The target is ThiS from Flexivirga, a small sulfur carrier protein of the kind used in thiamine biosynthesis. Its site spans two strands, a short helix, neighboring loops and the C-terminal tail. The binder is a nanobody, and each chain is numbered sequentially rather than by an antibody scheme.

Target sequence: MTHTYRLNGDARTWQPGITLRQTLTTEGMEGTWFAVALNGAVVPASQWDATAVPPDSELEIIQPCQGG

Starting nanobody: QVQLQQSGGGLVQAGGSLRLSCAASGRISSDLQVGWFRQAPGKEREFVGGILWGSGRTTYADSVRGRFTISRDDAKATVYLQMNSLKPEDTAVYYCATLDYFGLTTLSDLKIIWGQGTQVTVSS

Every structure here is computed, and each binding outcome is judged from those models, not measured.

At the start, the nanobody's CDR1 meets target P44 and S46, and CDR2 lies along target E30 to T32. CDR3 covers the strands and joins the framework around target W33. Each mutant is made from the baseline, the best design so far, and compared with it.

The first mutant combines D to E at position 31, T to Y at position 59 and L to H at position 107. What these substitutions do to predicted binding is weaken it greatly, and no reliable pose emerges. In the baseline, binder D31 hydrogen bonds to target S46, binder T59 hydrogen bonds to target T32, and binder L107 rests on the target's strands. Any of these could be disturbed, so none can be singled out.

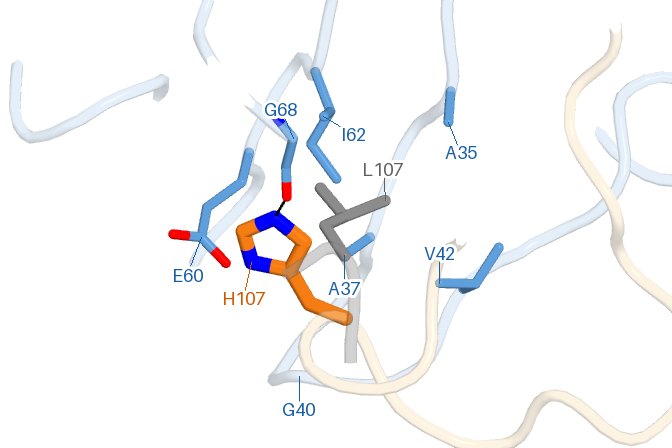
L to H at position 107 near target A37, V42, E60 and I62, with the old side chain gray, the new one orange and the target blue. These views use one predicted model apiece and draw its polar contacts as dashes; some don't hold up in repeat predictions, and the text doesn't count them.

Incorporating T to Q at position 98 is expected to leave affinity about the same. Both side chains only graze target W33. Small contact gains and losses elsewhere appear to cancel, and the substitution is not kept.

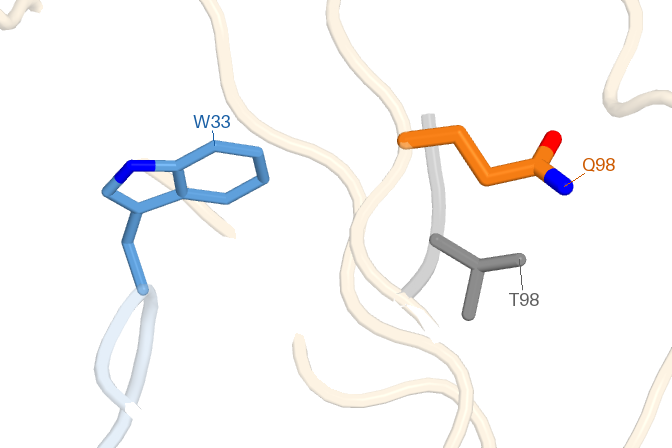
T to Q at position 98 beside target W33.

If R to K at position 57 were made, modelled binding would probably be little affected. Lysine keeps the positive charge and the hydrogen bond to the backbone of target E30, while its packing shifts from E30 to target G31. Either residue seems to serve, and arginine stays.

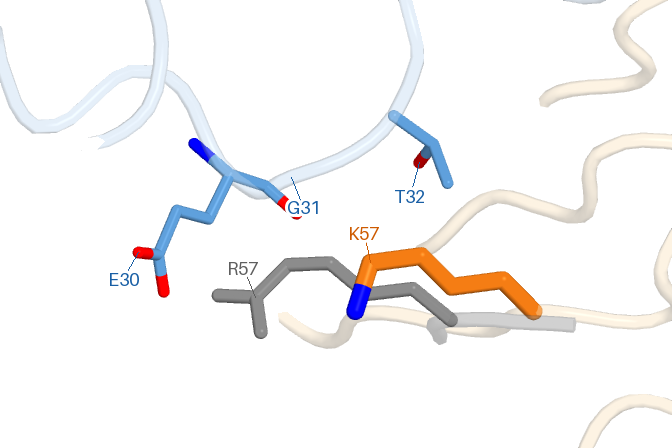
R to K at position 57 with target E30, G31 and T32.

The mutant with L to M at position 99 shows essentially unchanged predicted binding. Methionine preserves leucine's packing against target W33 and P64 and also reaches target F34. The pocket appears to accept either hydrophobic side chain, and leucine is retained.

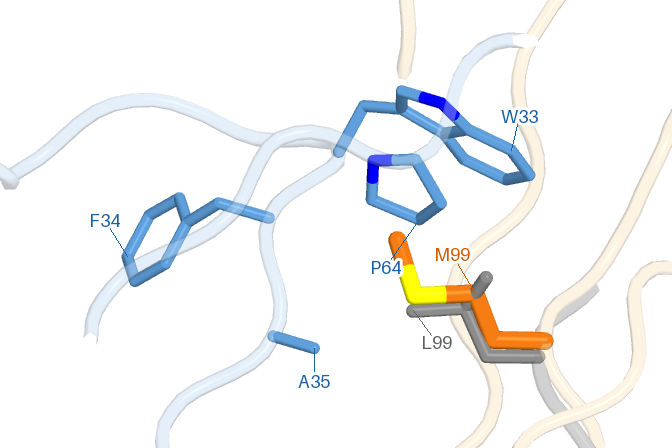
L to M at position 99 among target W33, F34 and P64.

With L to R at position 52, binding rises, according to the model. This CDR2 leucine packs against target T32, whereas arginine hydrogen bonds to the backbone of target G31. A loop with exposed carbonyl oxygens plausibly suits a long hydrogen bond donor better than a nonpolar group. This mutant becomes the baseline.

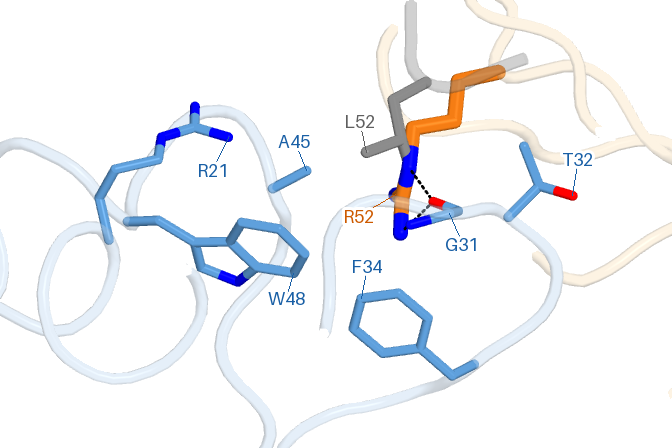
L to R at position 52 with target G31, T32 and W48.

What Y to P at position 101 does to predicted binding is strengthen it. Tyrosine hydrogen bonds to the backbone of target F34 and packs against target A35, V42 and P44, while proline keeps only the P44 contact. Elsewhere, binder L104 gains packing on target V42, and binder I112 on target C65. Proline restricts the backbone and may hold CDR3 in a better shape, so more contacts at one residue need not mean a better interface. It joins R52 in the baseline.

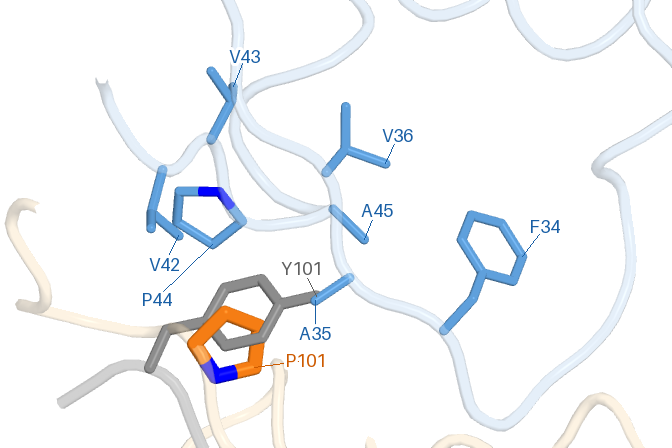
Y to P at position 101 near target F34, A35, V42 and P44.

Incorporating G to T at position 50 is predicted to reduce affinity sharply, leaving no dependable pose. The glycine lies just beside target T32. A branched side chain probably lacks room there or distorts CDR2, and glycine stays.

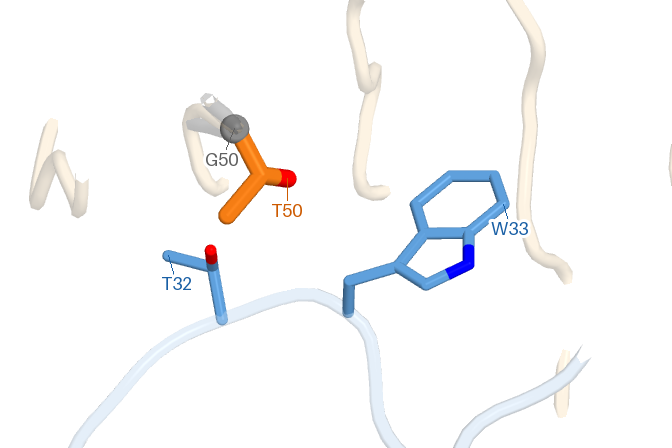
G to T at position 50, laid onto the baseline pose beside target T32 and W33.

If F to S at position 102 were made, computed binding would probably be much the same. Both residues merely brush target P44, so the aromatic ring appears to contribute little. Peripheral contacts with target C65 and Q66 lapse without evident cost, and the baseline stands.

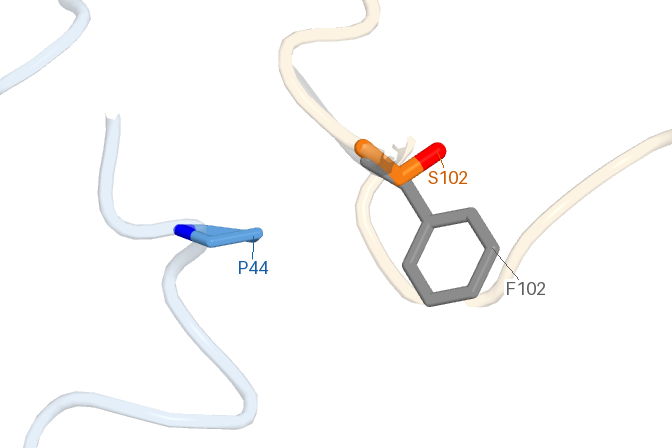
F to S at position 102 near target P44.

The mutant with G to L at position 35, G to N at position 50 and T to V at position 98 shows greatly reduced predicted binding and cannot be placed with confidence. The original residues sit at the edge of contact with target T32 or W33. Crowding where the glycines were would agree with the earlier result at position 50, but the individual effects are unresolved.

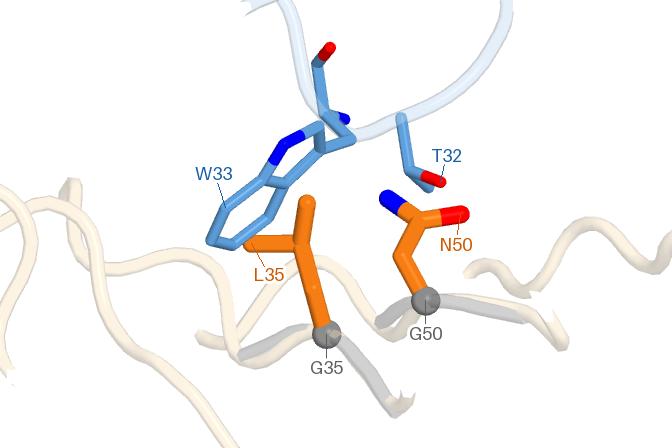
G to L at position 35 and G to N at position 50, laid onto the baseline pose near target T32 and W33.

With T to W at position 105, L to I at position 107 and I to M at position 112, modelled binding drops. Binder position 105 loses its backbone hydrogen bond with target V42. Isoleucine at 107 keeps target A37, E60 and I62 but lets go of A35 and V42, while methionine at 112 preserves the old contacts. A looser hold around target V42 may explain the decline, though no one substitution can be blamed.

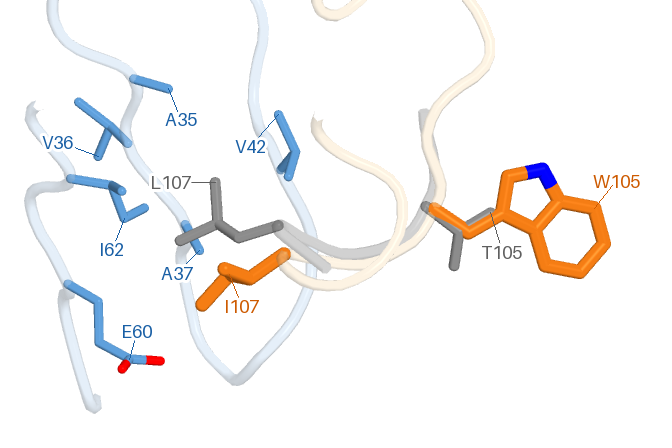
L to I at position 107 and T to W at position 105, with target A35, A37, V42 and I62.

What L to E at position 107 does to predicted binding is weaken it. Leucine covers target A35, A37, V42, E60 and I62. Glutamate packs only against I62 and brings its negative charge close to that of E60. Lost hydrophobic contact and repulsion probably both contribute, and leucine stays.

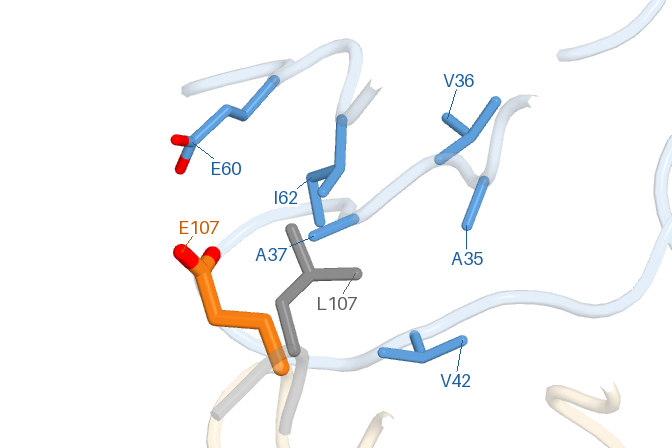
L to E at position 107 with target A37, V42, E60 and I62.

Incorporating R to S at position 52 is expected to reduce affinity. In the current baseline, arginine both hydrogen bonds to the backbone of target G31 and lies against target W48. Serine does neither and scarcely reaches target T32. Taken with the leucine result, this suggests that the position needs length as well as polarity.

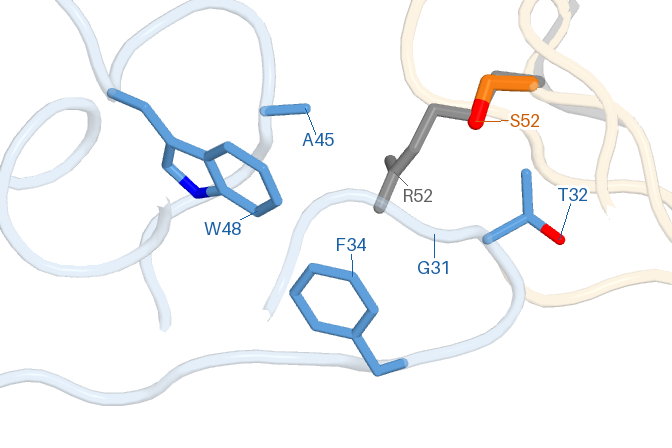
R to S at position 52 with target G31, T32 and W48.

If F to S at position 102, L to V at position 104 and I to V at position 112 were made, modelled binding would probably be improved. Binder S102 remains marginal to target P44, binder V104 draws back from target V42, and binder V112 keeps the packing against target W33, P64 and C65. These contacts do not explain the gain. The serine alone made little difference, which points to the valines or to the combination. All three enter the baseline.

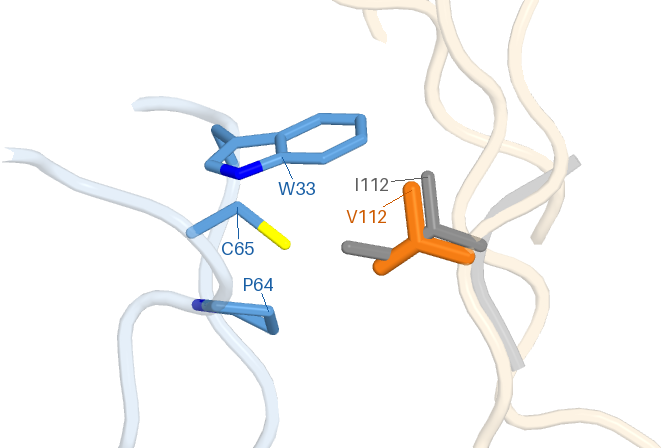
I to V at position 112 with target W33, P64 and C65.

The mutant with I to R at position 51 shows reduced predicted binding. Neither side chain makes much contact with target T32, but binder T59 loses its packing on that residue while binder G50 gains a backbone hydrogen bond to it. The effect may be indirect, since this isoleucine usually faces into the nanobody and supports CDR2. It is retained.

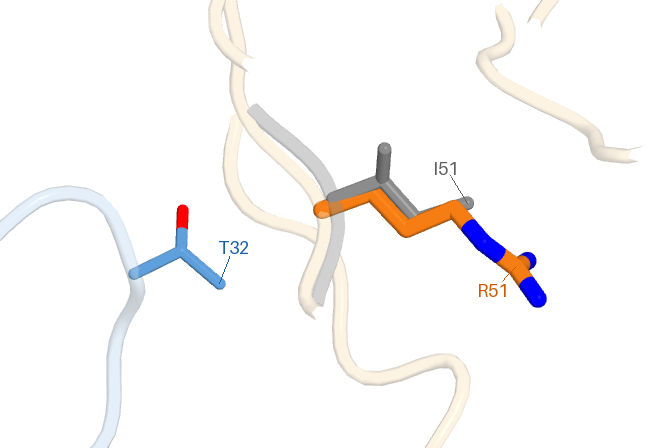
I to R at position 51 near target T32.

With D to G at position 31, binding drops steeply in the model, and no trustworthy pose is found. The binder's aspartate packs against target P44 and S46 and hydrogen bonds to the S46 side chain and the backbone of A45 and S46. A carboxylate is well suited to the free amide groups at the start of a helix, and glycine offers no replacement.

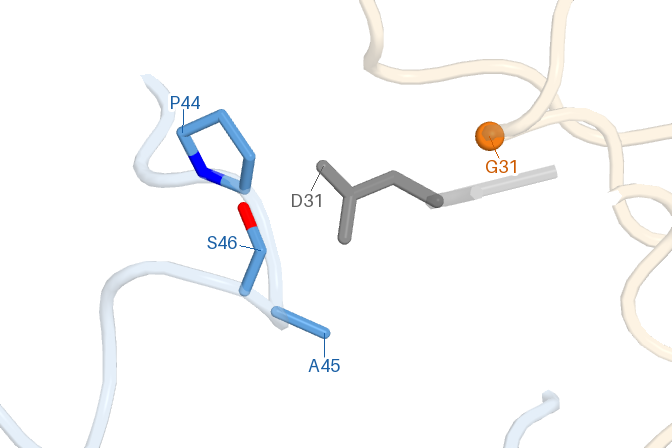
D to G at position 31 with target P44, A45 and S46.

What T to L at position 59, A to W at position 97 and S to F at position 102 together do to predicted binding is weaken it severely, leaving the pose uncertain. Leucine cannot form threonine's hydrogen bond to target T32, and tryptophan puts great bulk where alanine touches target W33. Phenylalanine at 102 was tolerated before, so the other substitutions are likelier causes, although neither is tested alone.

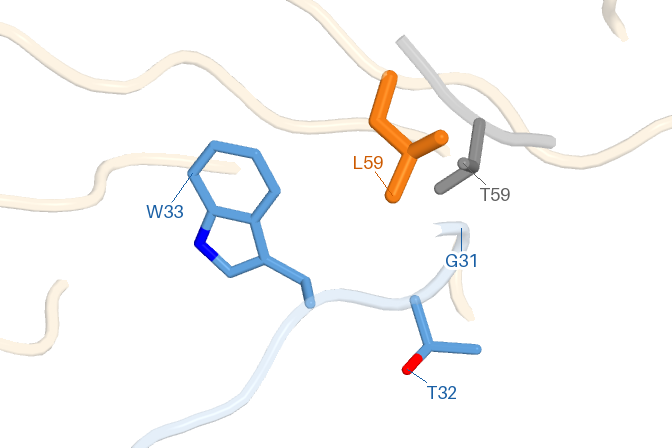
T to L at position 59 with target G31, T32 and W33.

Incorporating D to S at position 31 is predicted to reduce affinity greatly. Serine only skims target P44 and forms none of aspartate's hydrogen bonds to target A45 and S46. As with glycine, the likely problem is the missing carboxylate, whose reach and charge a short hydroxyl cannot match.

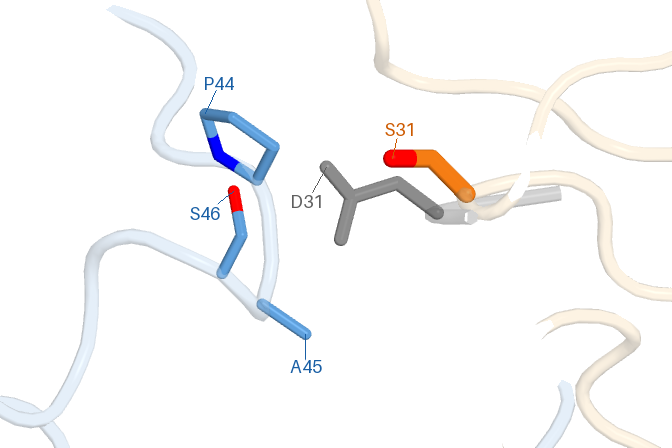
D to S at position 31 with target P44, A45 and S46.

If T to V at position 106 were made, computed binding would probably be nearly untouched. The two residues have similar shapes, and both lie at the fringe of target G40 and V42. The hydroxyl seems unimportant here, and the baseline is unchanged.

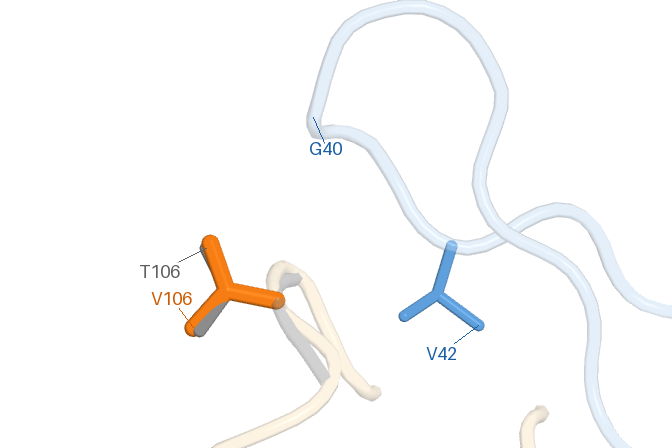
T to V at position 106 near target G40 and V42.

The mutant with V to S at position 112 shows reduced predicted binding. Valine nestles among target W33, P64 and C65, whereas serine keeps only a faint contact with W33. Since isoleucine and methionine also maintain that packing, the pocket appears to need a nonpolar side chain. Valine stays.

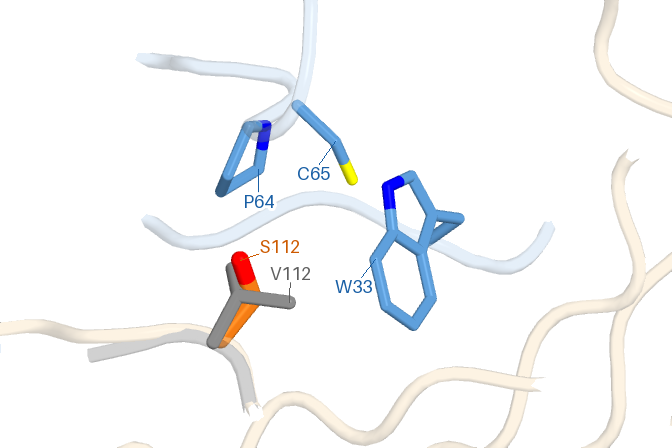
V to S at position 112 with target W33, P64 and C65.

The best design carries R52, P101, S102, V104 and V112. Its predicted binding is far better than that of the starting nanobody, and its interface is modelled with confidence.

Final nanobody: QVQLQQSGGGLVQAGGSLRLSCAASGRISSDLQVGWFRQAPGKEREFVGGIRWGSGRTTYADSVRGRFTISRDDAKATVYLQMNSLKPEDTAVYYCATLDPSGVTTLSDLKVIWGQGTQVTVSS

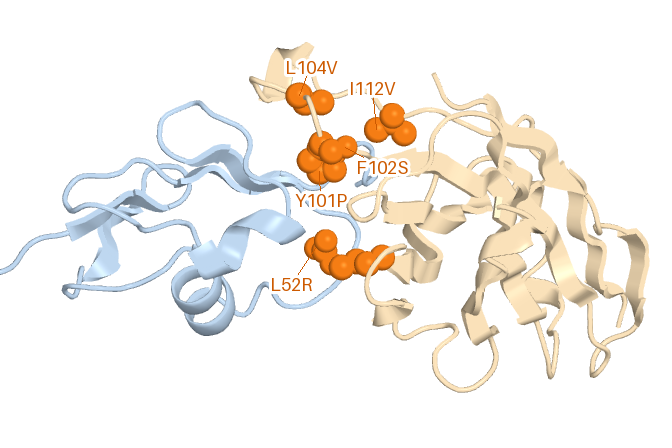
The final complex, with the target pale blue, the binder pale orange and the side chains that differ from the start as orange spheres.

The predictions favor a binder that joins a hydrophobic center to well-placed polar contacts. Target W33 is surrounded by binder Q33, F37, F47, A97, L99 and V112, with the last two also covering target P64. Binder L107 supplies nonpolar packing on the target's strands, next to the backbone hydrogen bond from binder T105 to target V42. At target P44, a compact proline at binder position 101 is preferred to tyrosine.

Among the polar contacts, the models favor aspartate at binder position 31 for the helix beginning at target A45 and S46. The target loop from E30 to T32 suits long, basic hydrogen bond donors, with arginine at binder position 52 and arginine or lysine at 57. Binder T59 also bonds to this loop, though its role is never isolated. Binder positions 98, 102 and 106 tolerate the single substitutions tried.

The predictions argue against removing the carboxylate at binder position 31, enlarging the glycine at 50, placing arginine at 51, shortening the arginine at 52, putting a small polar residue at 112, or bringing a negative charge at 107 close to target E60.